# A helical minibinder against a DUF5329 protein

A lone leucine, set in a loop among serines and a threonine, marks this site on a DUF5329 domain-containing protein from Endozoicomonas. All structures and binding changes here come from computation, not measurement.

Target: MKIFSLTFLLLINISVLNNAYAETPSSEIDHLIAYVARSNCDFIRNGSSHPSSEAVEHMQNKYKYFRKKIKTAEQFIEMSASKSTLSGKPYWIKCPDRKEVPSQAWLLEELSRYRQNK

Starting binder, 92 residues: GDAEDRAEGRRIVTANDKAELLYIEFREIASDHAGDPKKAKRKMRRAVRRFARKHPGEALVGELLLALFMRSVYGDEAADREIARVLERIRQ

Here is the predicted structure of the unmutated complex.
Amino acid sequence: MKIFSLTFLLLINISVLNNAYAETPSSEIDHLIAYVARSNCDFIRNGSSHPSSEAVEHMQNKYKYFRKKIKTAEQFIEMSASKSTLSGKPYWIKCPDRKEVPSQAWLLEELSRYRQNK
Amino acid sequence: GDAEDRAEGRRIVTANDKAELLYIEFREIASDHAGDPKKAKRKMRRAVRRFARKHPGEALVGELLLALFMRSVYGDEAADREIARVLERIRQ
Repeated sequence: MKIFSLTFLLLINISVLNNAYAETPSSEIDHLIAYVARSNCDFIRNGSSHPSSEAVEHMQNKYKYFRKKIKTAEQFIEMSASKSTLSGKPYWIKCPDRKEVPSQAWLLEELSRYRQNK
Repeated sequence: GDAEDRAEGRRIVTANDKAELLYIEFREIASDHAGDPKKAKRKMRRAVRRFARKHPGEALVGELLLALFMRSVYGDEAADREIARVLERIRQ
């Protein structure tokens, strides 16, 4: 138990680095897009409700425009999926039998789950 | 007056979900052609025509967004007349 040496920490770090290196921001972003696509949730922009297929299209169109600036999954969420670039109003997600939540929070939670389960 | 028209125009365009992507396109065009505003404006007018073909029931929103963008980004004071004219057509 007290033998967690520097060598053990280095081995854990090497494994974590290999996973982090193999888990590129684009793979995390692809996961988030797929997560939205598979949801049964309504996606609310400026008070208008949209099905998941339209939400994916909208996110992908914004991602295309911001691609050069987006280096992380967190930046993807912030710039493509969190709020209107024009109005500044947050996007919302309404899943069956659940309260409305901000799109940003919903996606950050899934990103955290994805990272923990790798 | 002109300030009220600009404020009403902003409310209309921000309530329209499809206008956001056109706005982002205008920003990219303006950035890509910062040294050539005439070319940028020509590309934006083409983008408005594409928007109108894709969303014919919302064509006036695309025109309104362009006028607001010309006023705010390029300081085009003549755009205030265009904003007022498009708002009048929207109200009809």

The binder's first helix lays Val13 and Thr14 against the target's Leu86. Its second helix runs from Asp17, by the target's strands, through Glu20, between loop and helix, to Ile24 and Glu25 at the target's Tyr65. This design begins as the current lead.

## The loop and its polar neighbours

Step 1 scores T14M + E20N against the current lead, and predicted binding is far worse. No reliable pose emerges. The binder's Glu20 had a salt bridge to the target's Lys62 and hydrogen bonds to His58, Thr85 and Tyr91. Neutral asparagine cannot make that bridge, though the methionine may also contribute.

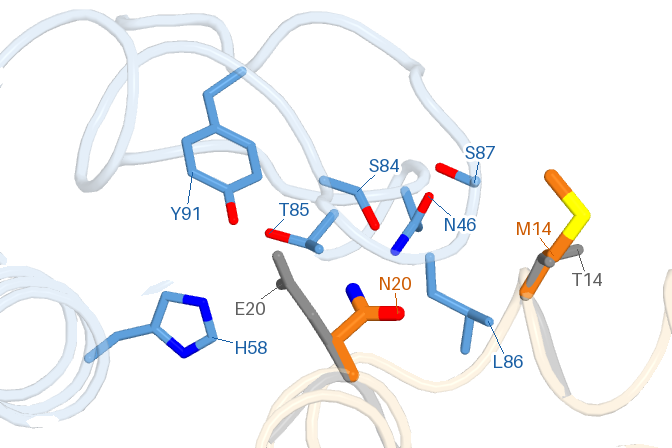
E20N + T14M laid onto the earlier pose near target His58, Thr85 and Leu86, with old side chains gray, new ones orange and target residues blue. These views use one predicted model apiece and draw its polar contacts as dashes; only those that persist from model to model count as bonds in the text.

The computed verdict on step 2, T14Q + E20D + R27I: binding worsens. The binder's Asp20 still pairs with the target's Lys62 and bonds to the loop, but loses His58 and Tyr91, plausibly for lack of reach. Gln14 lacks the old backbone bond to the target's Asn46, while position 27 only grazes Thr85 either way.

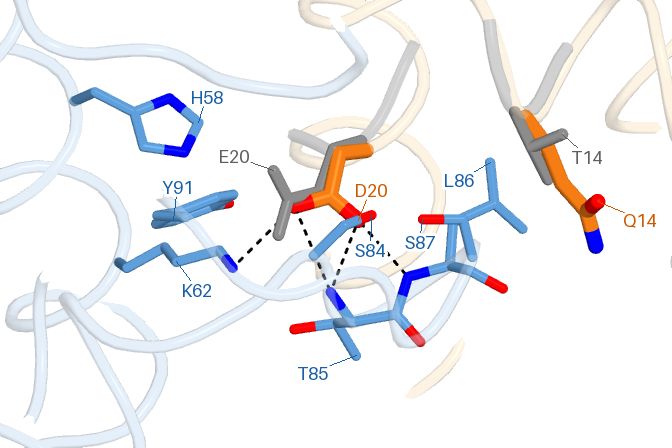
E20D and T14Q beside target His58, Lys62, Leu86 and Tyr91.

Introduce D17N in step 3 and predicted binding falls steeply, with no dependable pose. The binder's Asp17 formed a salt bridge with the target's Arg45 and a hydrogen bond with His50. Asparagine is nearly the same size, so the charge seems essential.

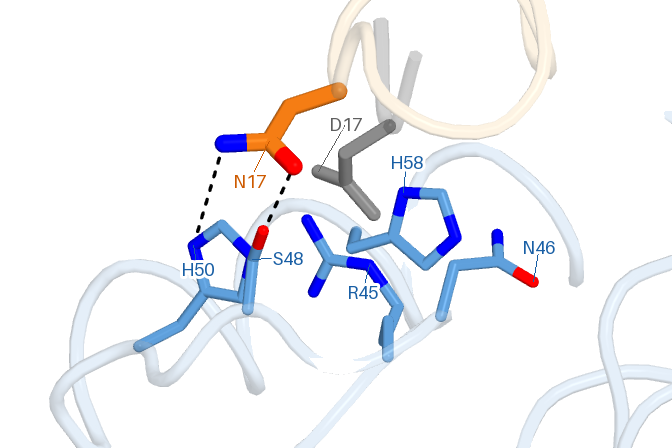
D17N beside target Arg45 and His50.

Step 4, E20D + E25D, is judged far worse in modelled binding. The binder's Asp20 again misses the target's His58 and Tyr91, and Asp25 only brushes Tyr65, where glutamate had rested. Both charges survive, which suggests that length matters too.

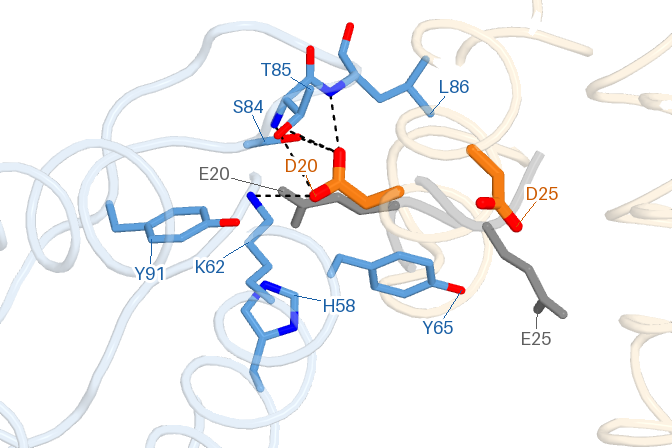
E20D + E25D beside target His58, Lys62, Tyr65 and Tyr91.

## Along the target helix

For T14Q + E28Y in step 5, the predicted verdict is improved binding. The binder's Glu28 hardly met the target's Tyr65, whereas Tyr28 lies against it and hydrogen-bonds to its backbone. Gln14 keeps threonine's contacts with Asn46, Leu86 and Ser87. The added aromatic surface is a plausible cause, though not isolated. Both edits enter the current lead.

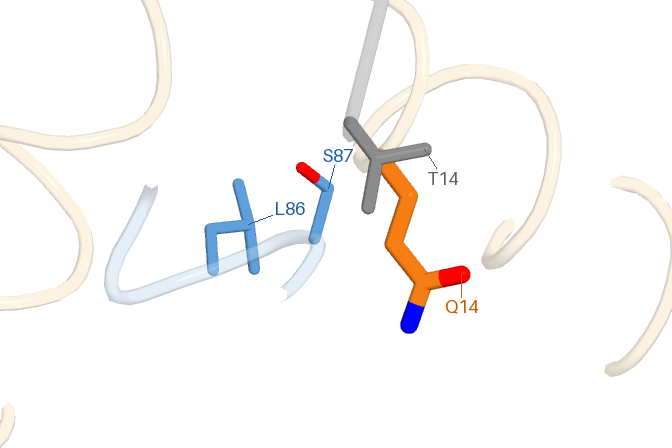
T14Q beside target Leu86 and Ser87.

Step 6 brings in I24V, and computed binding improves. The binder's smaller Val24 still nestles against the target's Tyr65, Phe66 and Thr85 but leaves Lys62. Nearby, Glu20 gains a hydrogen bond to Ser84 and loses one to His58, while still touching it. Trimming a methyl group may let the helix settle more comfortably. Val24 is carried forward.

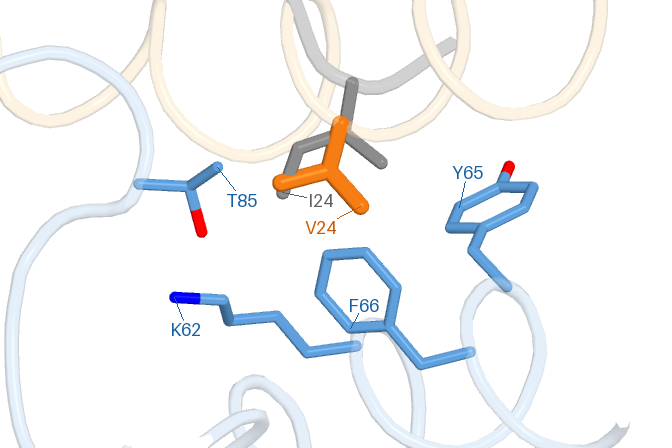
I24V among target Lys62, Tyr65, Phe66 and Thr85.

Set against the current lead, step 7's E20G + E25I + Y28H is predicted to bind far worse. It has no trustworthy pose. Glycine removes the binder's side chain linking the target's Lys62 and loop, and can destabilize a helix. The other edits replace partners of the target's Tyr65, so the blame cannot be divided.

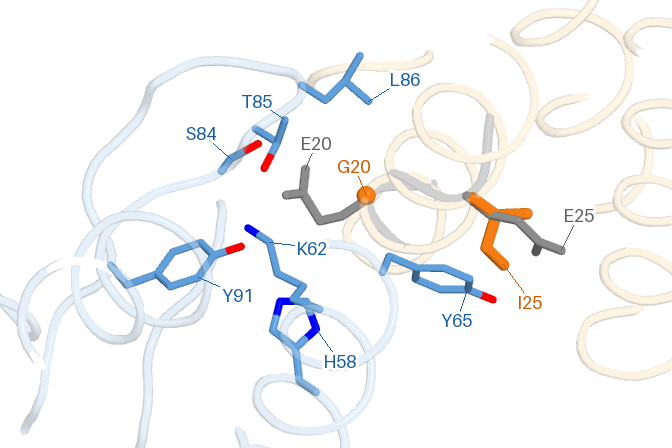
E20G and E25I laid onto the earlier pose near target Lys62, Tyr65 and Thr85.

## Around the loop leucine and the strands

The modelled verdict on step 8, V13Y + Q14F + D32E: binding is much worsened. The binder's new rings still meet the target's Leu86, and Glu32 even gains a salt bridge to Lys68. Leu21 loses touch with the target's Lys62 as Glu20 moves against it, hinting that the added bulk shifts the binder.

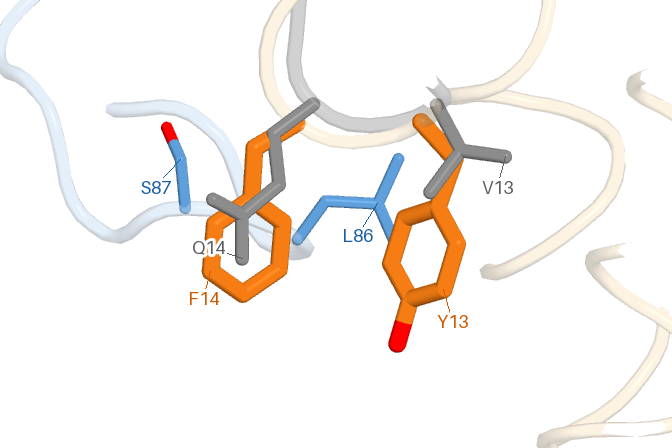
Q14F and V13Y beside target Leu86 and Ser87.

Make D17Y + Y23D in step 9 and the prediction is a severe decline, without a credible pose. The binder gives up the acid paired with the target's Arg45, and the ring that covered Thr85 and Leu86 becomes a small charged group. Losing Asp17's charge could suffice, as step 3 suggests.

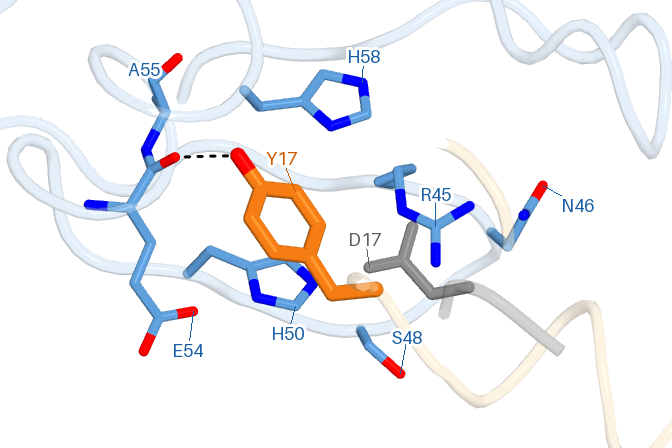
D17Y near target Arg45, His50 and His58.

Step 10 tests V13I + Q14D, and its predicted binding is judged worse. The binder's Ile13 still touches the target's Leu86, but Asp14 retains only Ser87. A short acid probably covers leucine poorly, and a new hydrogen bond from the binder's Arg10 to the Leu86 backbone does not rescue the pair.

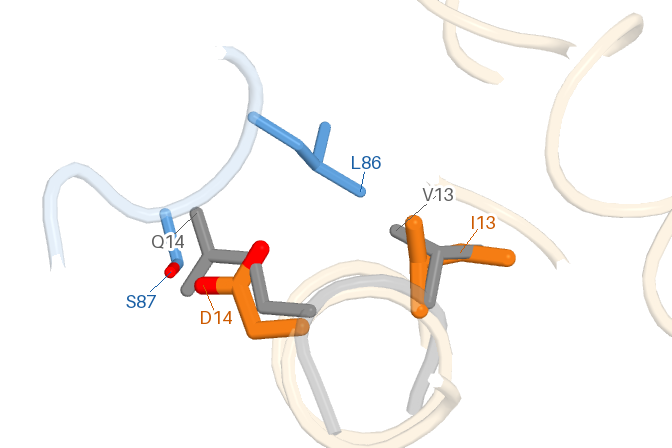
Q14D + V13I beside target Leu86 and Ser87.

## Outlying helices and the binding face

For R71Y in step 11, the computed verdict is steady binding. This position in the binder's fourth helix has no lasting target contact as arginine or tyrosine, which likely explains the indifference. The current lead stays.

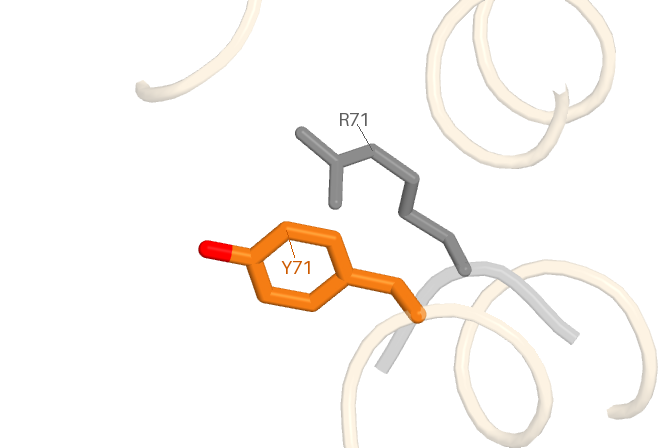
R71Y, with no target residue close enough to draw.

Introduce V13Y alone in step 12 and predicted binding drops sharply. The binder's Tyr13 touches the target's Leu86 as valine did, and the shifts around Lys62 from step 8 recur. This edit could therefore account for that earlier decline. The contacts do not explain its size, though the ring may be too bulky here.

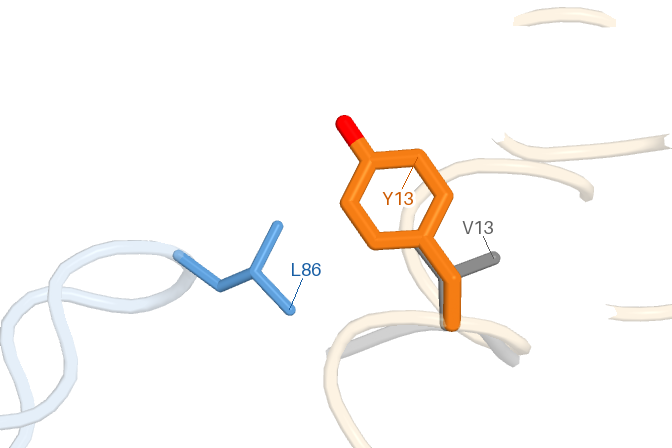
V13Y beside target Leu86.

Step 13 compares E20R with the current lead, and modelled binding is far worse. No convincing pose is found. The binder's glutamate paired with the target's Lys62 and accepted hydrogen bonds from the loop. Arginine, a positive donor, presumably suits neither role.

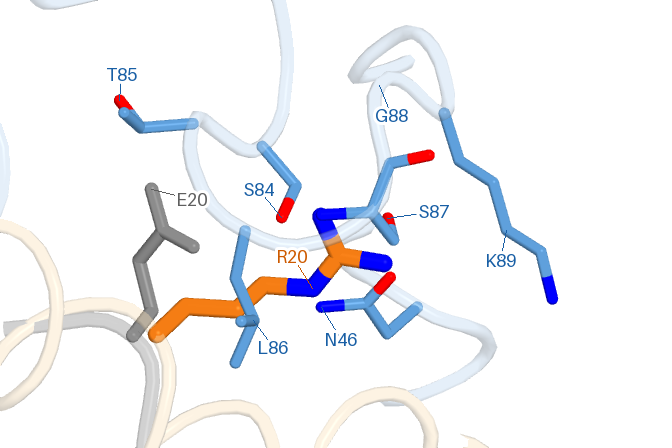
E20R laid onto the earlier pose near target Ser84, Thr85 and Leu86.

The predicted verdict on step 14, E20H + R27S: much weaker binding, again without a reliable pose. Serine removes the binder's positive charge near the target's Lys69, but histidine cannot reproduce Glu20's salt bridge to Lys62. That loss is the likelier cause, given the other changes at position 20.

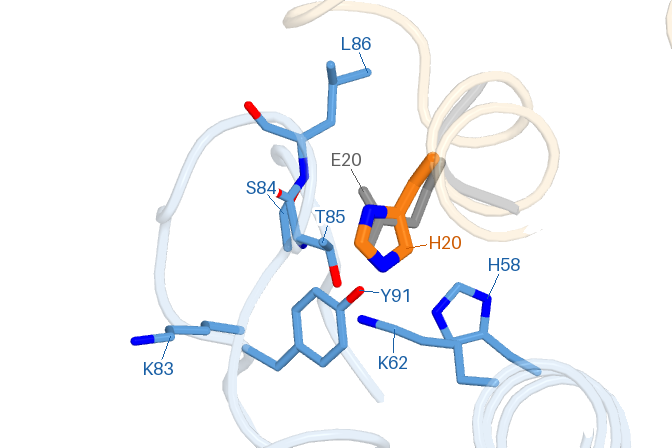
E20H laid onto the earlier pose near target His58, Lys62 and Thr85.

Put in R85E for step 15 and computed binding hardly shifts. Neither side chain, in the binder's fifth helix, keeps contact with the target, so the charge reversal appears to go unfelt. It is not retained.

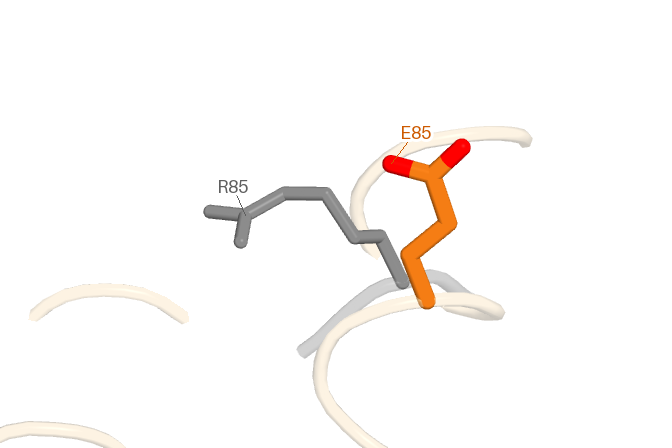
R85E, with no target residue near enough to draw.

Step 16 scores R27I + S31E + D32T, and predicted binding is judged better. The binder's Arg27 sat near the target's like-charged Lys69; neutral Ile27 merely skims it, and Glu31 forms a salt bridge to it where serine had no steady contact. Thr32 drops a faint contact with the target's Lys68, and Gln14 gains a hydrogen bond to the Leu86 backbone. Trading repulsion for attraction plausibly helps, though no edit is isolated. All three are kept.

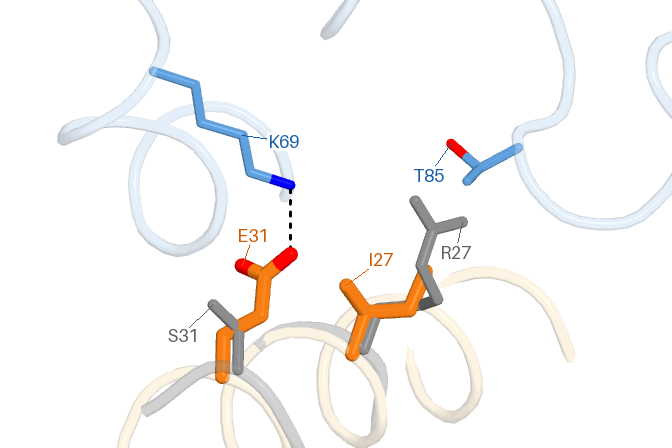
R27I and S31E beside target Lys69 and Thr85.

## What the site asks for

The best design carries T14Q + I24V + R27I + E28Y + S31E + D32T. Its modelled interface is confident, and it is predicted to bind far better than the start.

Final binder: GDAEDRAEGRRIVQANDKAELLYVEFIYIAETHAGDPKKAKRKMRRAVRRFARKHPGEALVGELLLALFMRSVYGDEAADREIARVLERIRQ

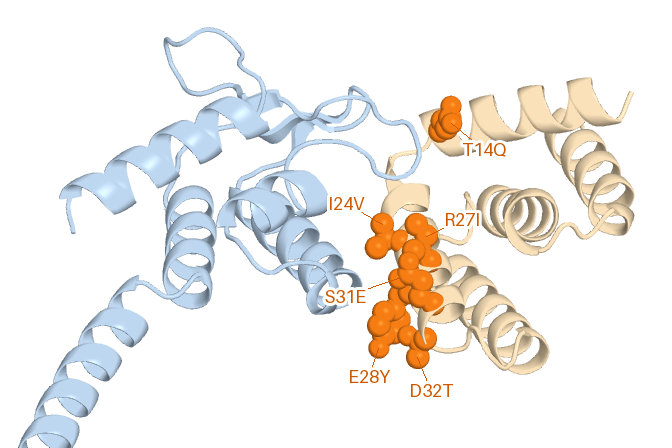
The final complex, target pale blue and binder pale orange, with side chains that differ from the start as orange spheres.

The predictions favor two acidic anchors on the binder: aspartate at 17 for the target's Arg45 and His50, and glutamate at 20, long enough to link Lys62, Tyr91 and the Ser84 to Leu86 loop. Every variant altering either fares worse.

Around them, the predictions favor compact valines at binder position 13, against the target's Leu86, and at 24, against Tyr65, Phe66 and Thr85. The binder's Gln14 and Tyr23 cover the loop, Leu21 meets the target helix, and Glu25 and Tyr28 rest on the target's Tyr65. A neutral 27 with an acidic 31 appears to suit the target's Lys69. Support for these outer choices comes from contacts and combined edits only.

The changes to avoid are neutralizing either anchor, shortening or reversing the charge of Glu20, and placing a large ring at 13. The edits tried at binder positions 71 and 85, away from the interface, offer no predicted gain.